# Fitting a helical minibinder to a YolD-like protein

The chemical problem at this site is to cover exposed hydrophobic side chains while satisfying the polar groups among them. The target, a YolD-like family protein from Virgibacillus, presents a helix beside strands and loops, mixing leucine, isoleucine and phenylalanine with amides, carboxylates and backbone groups. All structures and binding outcomes here are computed, not measured.

Target sequence: MQDRGTIKWTASTMMMPEQTAMLKKYFAETEHKEKPILDEQQLADINMKLQCALHNDLTVKVKHFKNHDYYHVKGKLKMINSKRCTLQLNDADHTEIAFENLLDVTVL

Starting binder: SKEALRRIYNALLIANLEVLYAIKEAEESGDEEAAERLQELQQENQEAMDAIAELLRRLRRRRRRRRRRRHQ

Predicted starting complex, target first:
Amino acid sequence: MQDRGTIKWTASTMMMPEQTAMLKKYFAETEHKEKPILDEQQLADINMKLQCALHNDLTVKVKHFKNHDYYHVKGKLKMINSKRCTLQLNDADHTEIAFENLLDVTVL
Amino acid sequence: SKEALRRIYNALLIANLEVLYAIKEAEESGDEEAAERLQELQQENQEAMDAIAELLRRLRRRRRRRRRRRHQ
Repeated sequence: MQDRGTIKWTASTMMMPEQTAMLKKYFAETEHKEKPILDEQQLADINMKLQCALHNDLTVKVKHFKNHDYYHVKGKLKMINSKRCTLQLNDADHTEIAFENLLDVTVL
Repeated sequence: SKEALRRIYNALLIANLEVLYAIKEAEESGDEEAAERLQELQQENQEAMDAIAELLRRLRRRRRRRRRRRHQ
């Protein structure tokens, strides 16, 4: 019933460039997703699925946190970088994901 | 702390995956003794990961109980 987004002045208001930049930053920050904290069952599930996929050479769909948002990538496990603590997939972009940013793994 | 436990879990997960790669290499090369020893290491690493997961589970449940039962 009540529409807080309908403000007549917004269409006719002239904004200074610095005010426009502040609004763009505000809206980008409100759309940011937080990095979820995984519980022990989610960690164990990721572990089991990665082991299974590695052992059986299966394709996985990996959900990961990057730049304040969630992304998905599909591929087989290509390599582990122990120094960087990252997983690399064999997708077209050779995506490299830090283990701390893994959110979910699905064996396809 | 829970954060430290999660970091340790991920470190063991990485090591465990590396051991799995090594097992596959040993099996392909026919080195059955190396494969068997690496499988034992993999099992020990998995047991450590299970222990850390149990600690994380106990910490999660303990906080929920304390919030519910602070008047008991």

The 72-residue binder meets the target with two helices. Each variant is compared with the template, the best design so far, and substitutions always refer to the binder.

## 1. Ala11Arg and Glu28Ala

Neither Ala11 nor Glu28, both in the first helix, makes steady contact with the target. For this pair, the model expects binding to rise, and the variant becomes the template.

Arg11 hydrogen-bonds to the backbone of target Ser82 and packs against Cys85, while Ala28 makes no steady contact. Arginine's reach may explain the gain, though neither substitution is tested alone.

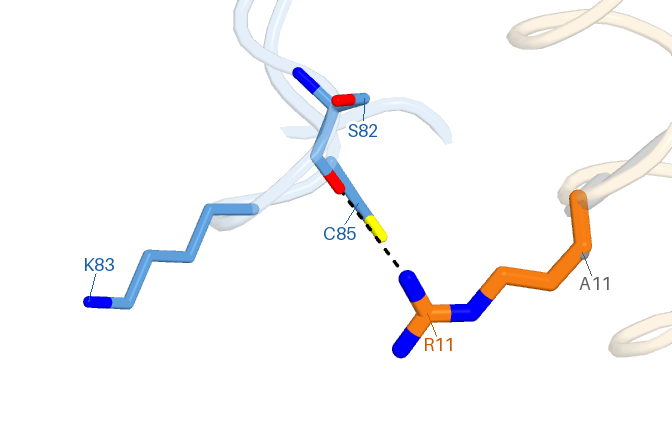
Ala11Arg beside target Ser82, Lys83 and Cys85, with the old side chain gray, the new one orange and target residues blue. In every panel, a dashed line is a polar contact in that particular model; some don't hold up in repeat predictions, and the text doesn't count them.

## 2. Leu13Ser and Lys24Thr

In the first helix, Leu13 lies against target Asn47 and Phe99, and Lys24 hydrogen-bonds to the backbone of target Leu54. The takeaway is that predicted binding holds steady, so the template stays.

Ser13 hydrogen-bonds to target Asn47, which loses its bond to binder Gln46. Thr24 makes no steady contact, but binder Asn10 now meets target Phe99. These gains and losses plausibly cancel.

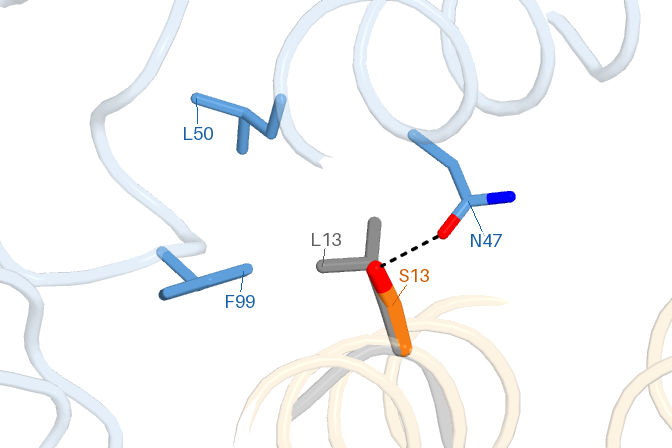
Leu13Ser with target Asn47, Leu50 and Phe99.

## 3. Arg6Val and Arg11Trp

Arg6, early in the first helix, touches target Ile37 and hydrogen-bonds to the Leu38 backbone. Arg11 bonds to the backbone of target Ser82 and touches Cys85. On the matter of this pair, modelled binding suffers, and the template is kept.

Val6 rests on target Leu43, Trp11 only grazes Cys85, and binder Glu3 picks up target Ile37. Both backbone hydrogen bonds disappear, and the new packing apparently cannot compensate.

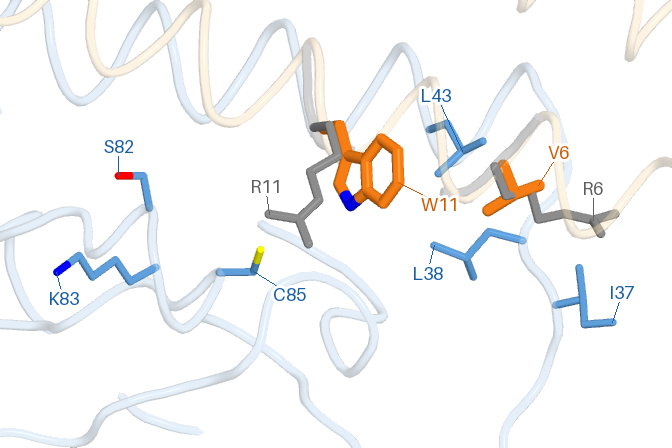
Arg6Val and Arg11Trp with target Ile37, Leu38, Leu43, Ser82 and Cys85.

## 4. Tyr9His and Arg60Leu

Tyr9, in the first helix, covers target Leu43 and Asn47. Arg60, in the second, forms a salt bridge with target Glu40. With both substitutions applied, binding is predicted to be greatly reduced, and the template stands.

The variant has no reliable pose, so its contacts are unknown. Histidine offers less packing surface and leucine cannot pair with a carboxylate; either could be responsible.

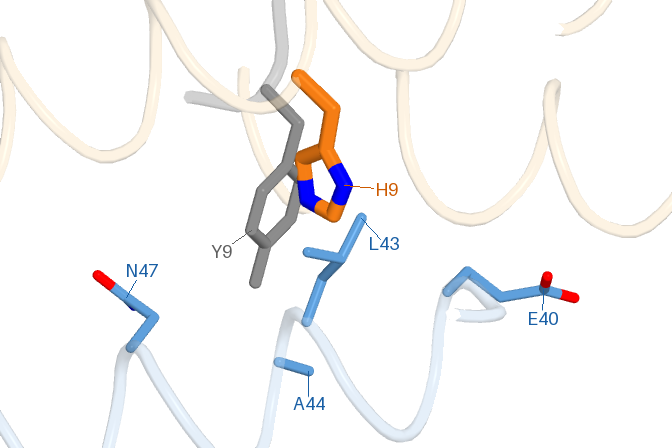
Tyr9His with target Glu40, Leu43, Ala44 and Asn47.

## 5. Lys24Arg and Leu56Arg

Lys24 bonds to the backbone of target Leu54, while Leu56, in the second helix, lies against target Glu40. Here the model expects binding to fall sharply, so neither substitution is kept.

No convincing complex emerges. Arginine near a glutamate looks attractive, but leucine's shape may matter more than added charge. The bulkier head group at 24 is also a suspect.

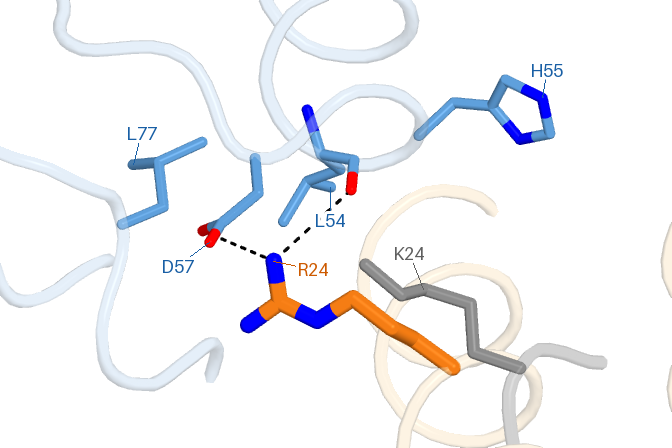
Lys24Arg with target Leu54, His55, Asp57 and Leu77.

## 6. Leu13Ser and Ile14Tyr

Leu13 touches target Asn47 and Phe99, and its neighbor Ile14 sits against target Ser82, Cys85 and Phe99. The takeaway is little change in predicted binding, and the template remains.

Ser13 bonds to target Asn47 and touches Phe99. Tyr14 bonds to the target's Ser82 backbone and packs against Cys85, Thr86 and Phe99. Binder Asn10 and Tyr21 gain contact with target Phe99 and Met79 respectively, while binder Glu18 stops packing on target Ile80. Position 14 seems to have room for a ring, without net benefit in this pairing.

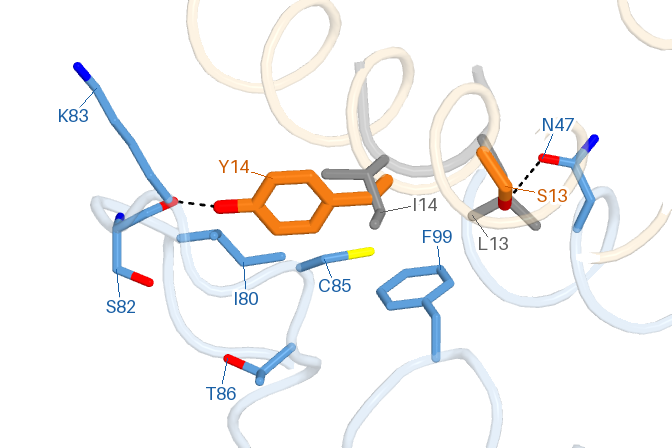
Ile14Tyr and Leu13Ser with target Asn47, Ser82, Cys85, Thr86 and Phe99.

## 7. Glu18Asp and Arg57Glu

Glu18, in the first helix, rests on target Ile80 and hydrogen-bonds to Ser82. Arg57, in the second, lies against target Glu40. As for this pair, computed binding suffers badly, leaving the template unchanged.

The model cannot place the binder with confidence. Aspartate may be too short to reach target Ser82, and Glu57 would put like charges together at target Glu40.

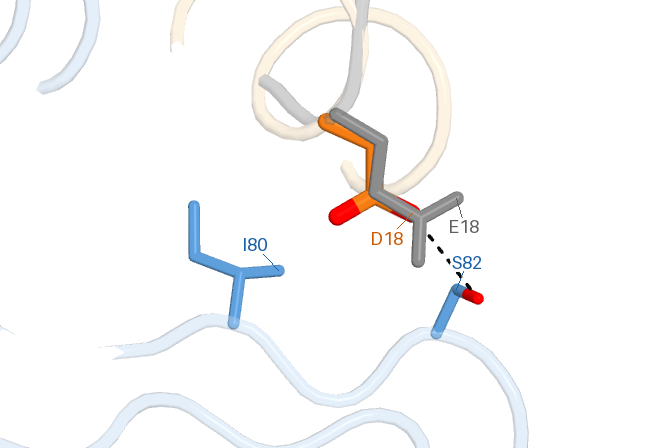
Glu18Asp with target Ile80 and Ser82.

## 8. Tyr9Asn and Leu56Phe

Tyr9 packs against target Leu43 and Asn47, and Leu56 against target Glu40. With these substitutions, binding is expected to be much weaker, so the template is retained.

The pose is again uncertain. A small amide probably cannot cover target Leu43 as a ring does, and phenylalanine may fit poorly in leucine's place.

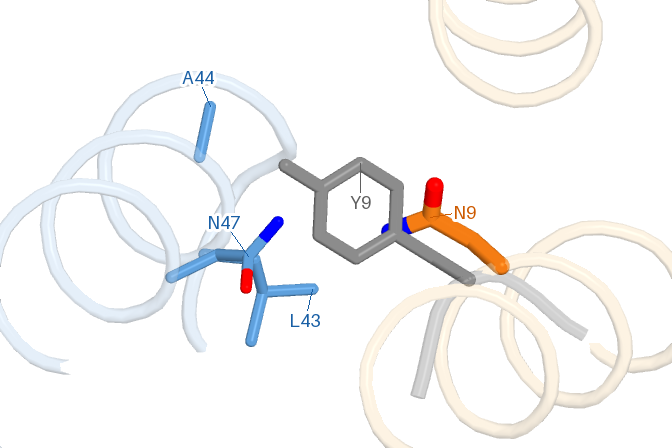
Tyr9Asn with target Leu43, Ala44 and Asn47.

## 9. Tyr9Val and Tyr21Ser

Tyr9 covers target Leu43 and Asn47. Farther along the first helix, Tyr21 touches target Leu54 and Ile80 and bonds to the Lys78 backbone. For this pair, the model expects binding to fall steeply, and the template stays.

No dependable pose is found. Shrinking both rings likely uncovers hydrophobic target surface at both ends of the site.

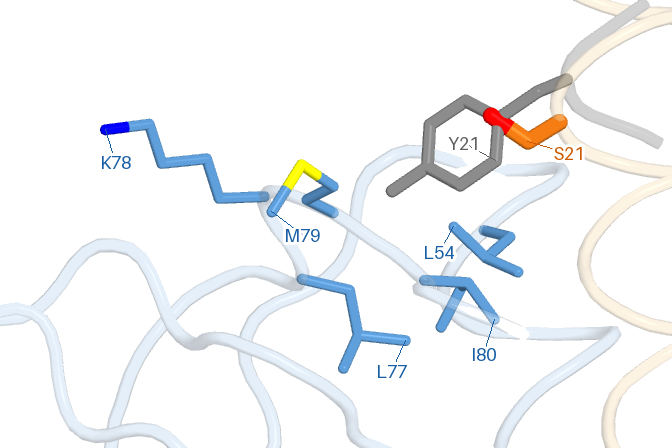
Tyr21Ser with target Leu54, Leu77, Lys78, Met79 and Ile80.

## 10. Leu17Glu and Lys24Leu

Leu17, midway along the first helix, nestles among target Leu50, Gln51, Leu54, Ile80 and Phe99. Lys24 bonds to the backbone of target Leu54. The takeaway is that predicted binding deteriorates severely, and the variant is dropped.

Its placement is unresolved. Burying a carboxylate among hydrocarbons is costly and is the likelier cause, since variant 2 tolerates losing the Lys24 bond.

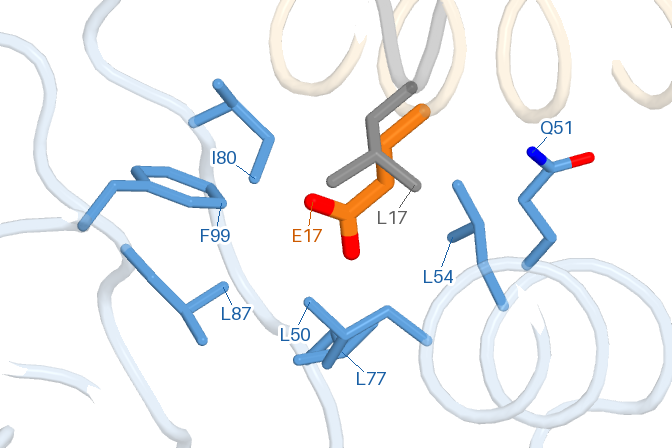
Leu17Glu, laid onto the earlier design's pose, with target Leu50, Gln51, Leu54, Ile80 and Phe99.

## 11. Leu20Arg and Gln46Met

Leu20, in the first helix, packs against target Gln51 and Leu54. Gln46, in the second, hydrogen-bonds to target Asn47 and Gln51. On these substitutions, modelled binding suffers heavily, so the template holds.

There is no trustworthy pose to inspect. Arginine would bring charge to a hydrophobic contact, and methionine cannot reproduce an amide's hydrogen bonds; both may contribute.

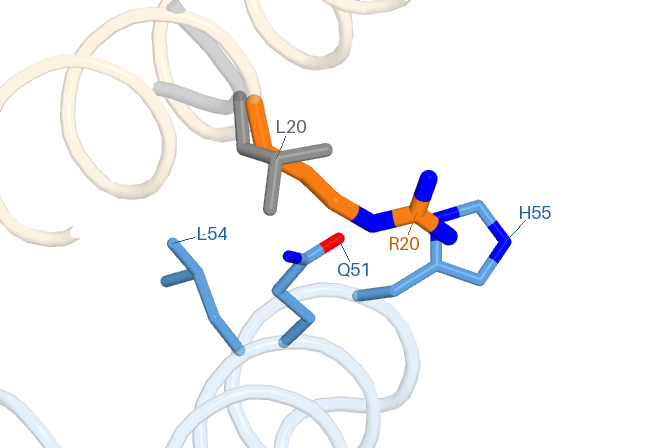
Leu20Arg, laid onto the earlier design's pose, with target Gln51, Leu54 and His55.

## 12. Glu3Arg and Ile14Ala

Glu3, near the binder's N-terminus, has no steady target contact. Ile14 touches target Ser82, Cys85 and Phe99. With both replaced, predicted binding is enhanced, and this variant becomes the template.

Arg3 makes no steady contact either, and Ala14 keeps isoleucine's partners. Binder Asn10 now meets target Phe99, and binder Tyr21 bonds to the backbone of target Leu77. Helix-favoring alanine may let the helix settle differently, although tyrosine also fits here and the charge reversal at 3 could contribute.

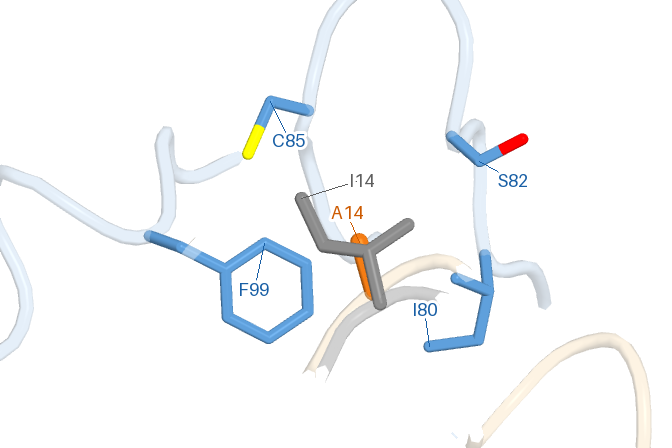
Ile14Ala with target Ile80, Ser82, Cys85 and Phe99.

## 13. Ala15Ile and Leu56His

Ala15, in the first helix, only brushes target Ser82, while Leu56 rests on target Glu40. For this pair, the model expects binding to fall a long way, and the template is kept.

Ile15 still just brushes target Ser82, His56 touches target Asp39 and Glu40, and binder Arg11 regains a bond to the target's Ser82 backbone. However, binder Tyr9 and Gln46 both lose their hold on target Asn47. A shift along the target helix is possible, but these contacts do not fully explain so large a drop.

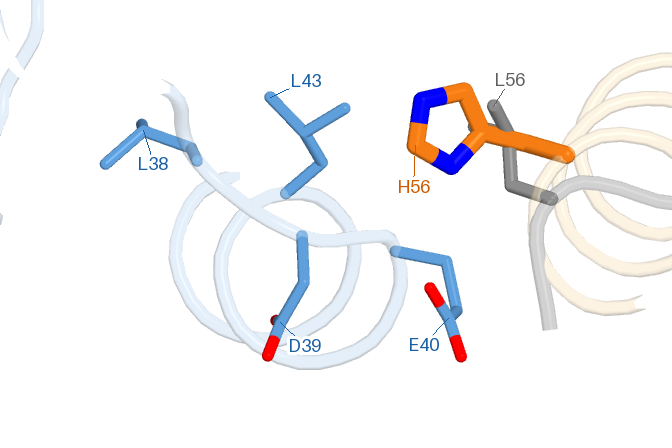
Leu56His with target Leu38, Asp39, Glu40 and Leu43.

## 14. Tyr9His and Leu13Val

Tyr9 touches target Leu43 and Asn47, and Leu13, one turn away, touches target Asn47 and Phe99. The takeaway is that predicted binding deteriorates greatly, so the template remains.

The model settles on no clear pose. Since position 13 accepts serine, losing Tyr9 is the stronger suspect, though β-branched valine could also strain the helix.

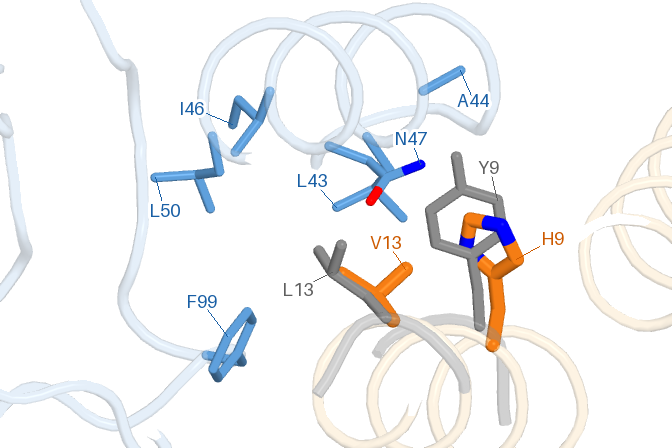
Leu13Val and Tyr9His with target Leu43, Asn47, Leu50 and Phe99.

## 15. Leu17Gln and Lys24Arg

Leu17 fills the patch around target Leu50, Leu54, Ile80 and Phe99. In this template, Lys24 bonds to the backbones of target Leu54 and His55. In this case, computed binding suffers severely, and neither substitution is carried forward.

The complex is poorly defined. Glutamine's result suggests that even uncharged polarity is unwelcome at 17, but Lys24Arg, also present in variant 5, may share the blame.

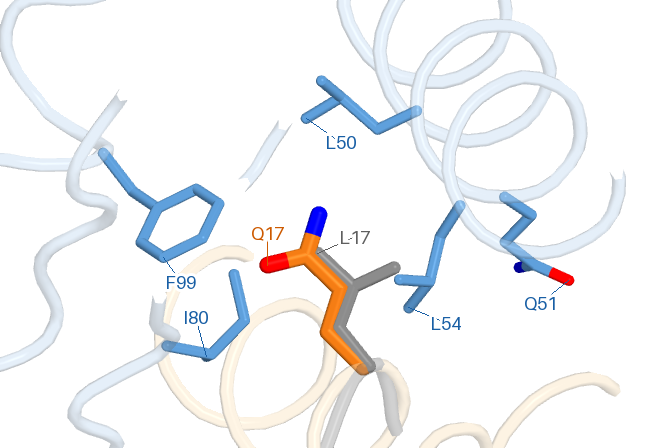
Leu17Gln, laid onto the earlier design's pose, with target Leu50, Gln51, Leu54, Ile80 and Phe99.

## 16. Tyr9Val and Tyr21Ser

This pair returns on the newer template, where Tyr9 covers target Leu43 and Asn47, and Tyr21 touches target Leu54 and Ile80 and bonds to the Leu77 backbone. With both applied, binding is expected to be drastically reduced, and the template stands.

This time a pose is available. Val9 only grazes target Leu43, Ser21 only grazes target Leu54, and binder Met49 loses target Asn47. The small side chains appear unable to span the gaps.

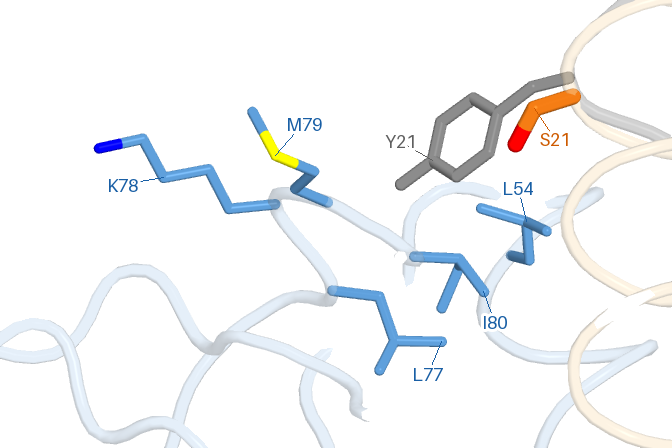
Tyr21Ser with target Leu54, Leu77, Lys78, Met79 and Ile80.

## 17. Asn10Lys and Arg11Lys

Asn10 lies against target Phe99, while Arg11 now only skims target Ser82, Lys83 and Cys85. For these substitutions, the model expects binding to hold, and the template stays.

Lys10 packs against target Leu43 and Phe99 and forms a salt bridge with Glu100. Lys11 grazes target Cys85. The new ion pair may earn little because both charges must shed water to form it.

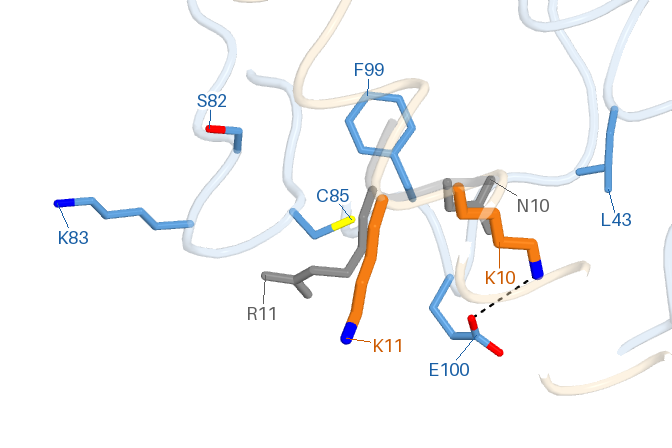
Asn10Lys and Arg11Lys with target Leu43, Ser82, Cys85, Phe99 and Glu100.

## 18. Arg6His and Tyr21Arg

Arg6 touches target Ile37 and Leu43 and bonds to the Leu38 backbone. Tyr21 touches target Leu54 and Ile80 and bonds to the Leu77 backbone. The takeaway is that predicted binding holds steady, leaving the template in place.

His6 keeps the backbone bond and the contact with target Leu43. Arg21 lightly touches target Leu54, Lys78, Met79 and Ile80, and binder Leu20 loses target Leu54. The preserved bond at 6 may help, but the contacts do not explain why the lost packing costs so little.

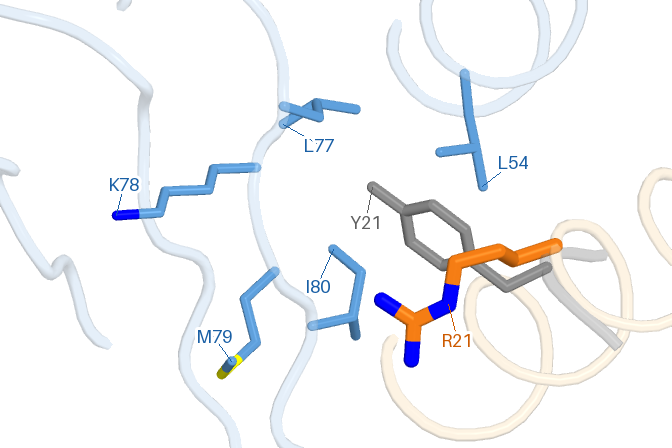
Tyr21Arg with target Leu54, Leu77, Lys78, Met79 and Ile80.

## What this target wants

The best design is variant 12, carrying Glu3Arg, Ala11Arg, Ile14Ala and Glu28Ala. Its interface is modelled with confidence, and its predicted binding is far better than the starting binder's.

Final binder: SKRALRRIYNRLLAANLEVLYAIKEAEASGDEEAAERLQELQQENQEAMDAIAELLRRLRRRRRRRRRRRHQ

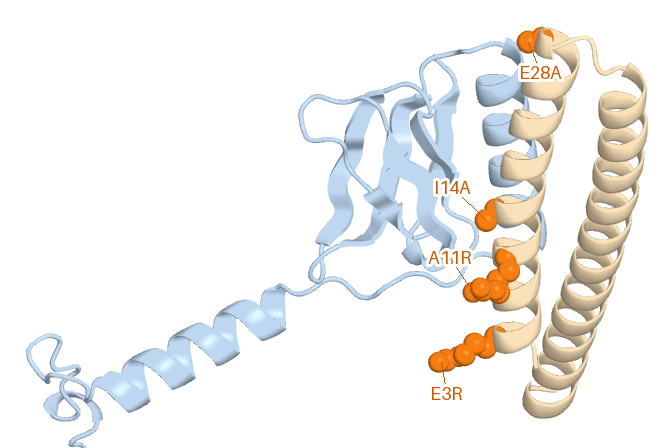
The final complex, with the target pale blue, the binder pale orange and side chains that differ from the start as orange spheres.

Because substitutions come in pairs, lessons about single positions are inferences. The predictions favor a first helix with Leu17 in the target's hydrophobic patch, Tyr9 over target Leu43 and Asn47, and Leu20 beside target Leu54. They favor a hydrogen-bond donor at 6 for the target's Leu38 backbone and a full-length Glu18 for target Ser82. On the second helix, they favor Gln46 facing the target's amides, with Leu56, Arg57 and Arg60 around target Glu40.

Other binder positions look more flexible. The best design has alanine at 14 and arginine at 11, but tyrosine and lysine respectively are tolerated, as are Lys10, Ser13, Arg21 and Thr24 in the pairings tried. The predictions argue against polarity at 17, smaller side chains at 9, replacing Leu56 and placing negative charge beside target Glu40, and they give reason for caution with serine at 21 or arginine at 24.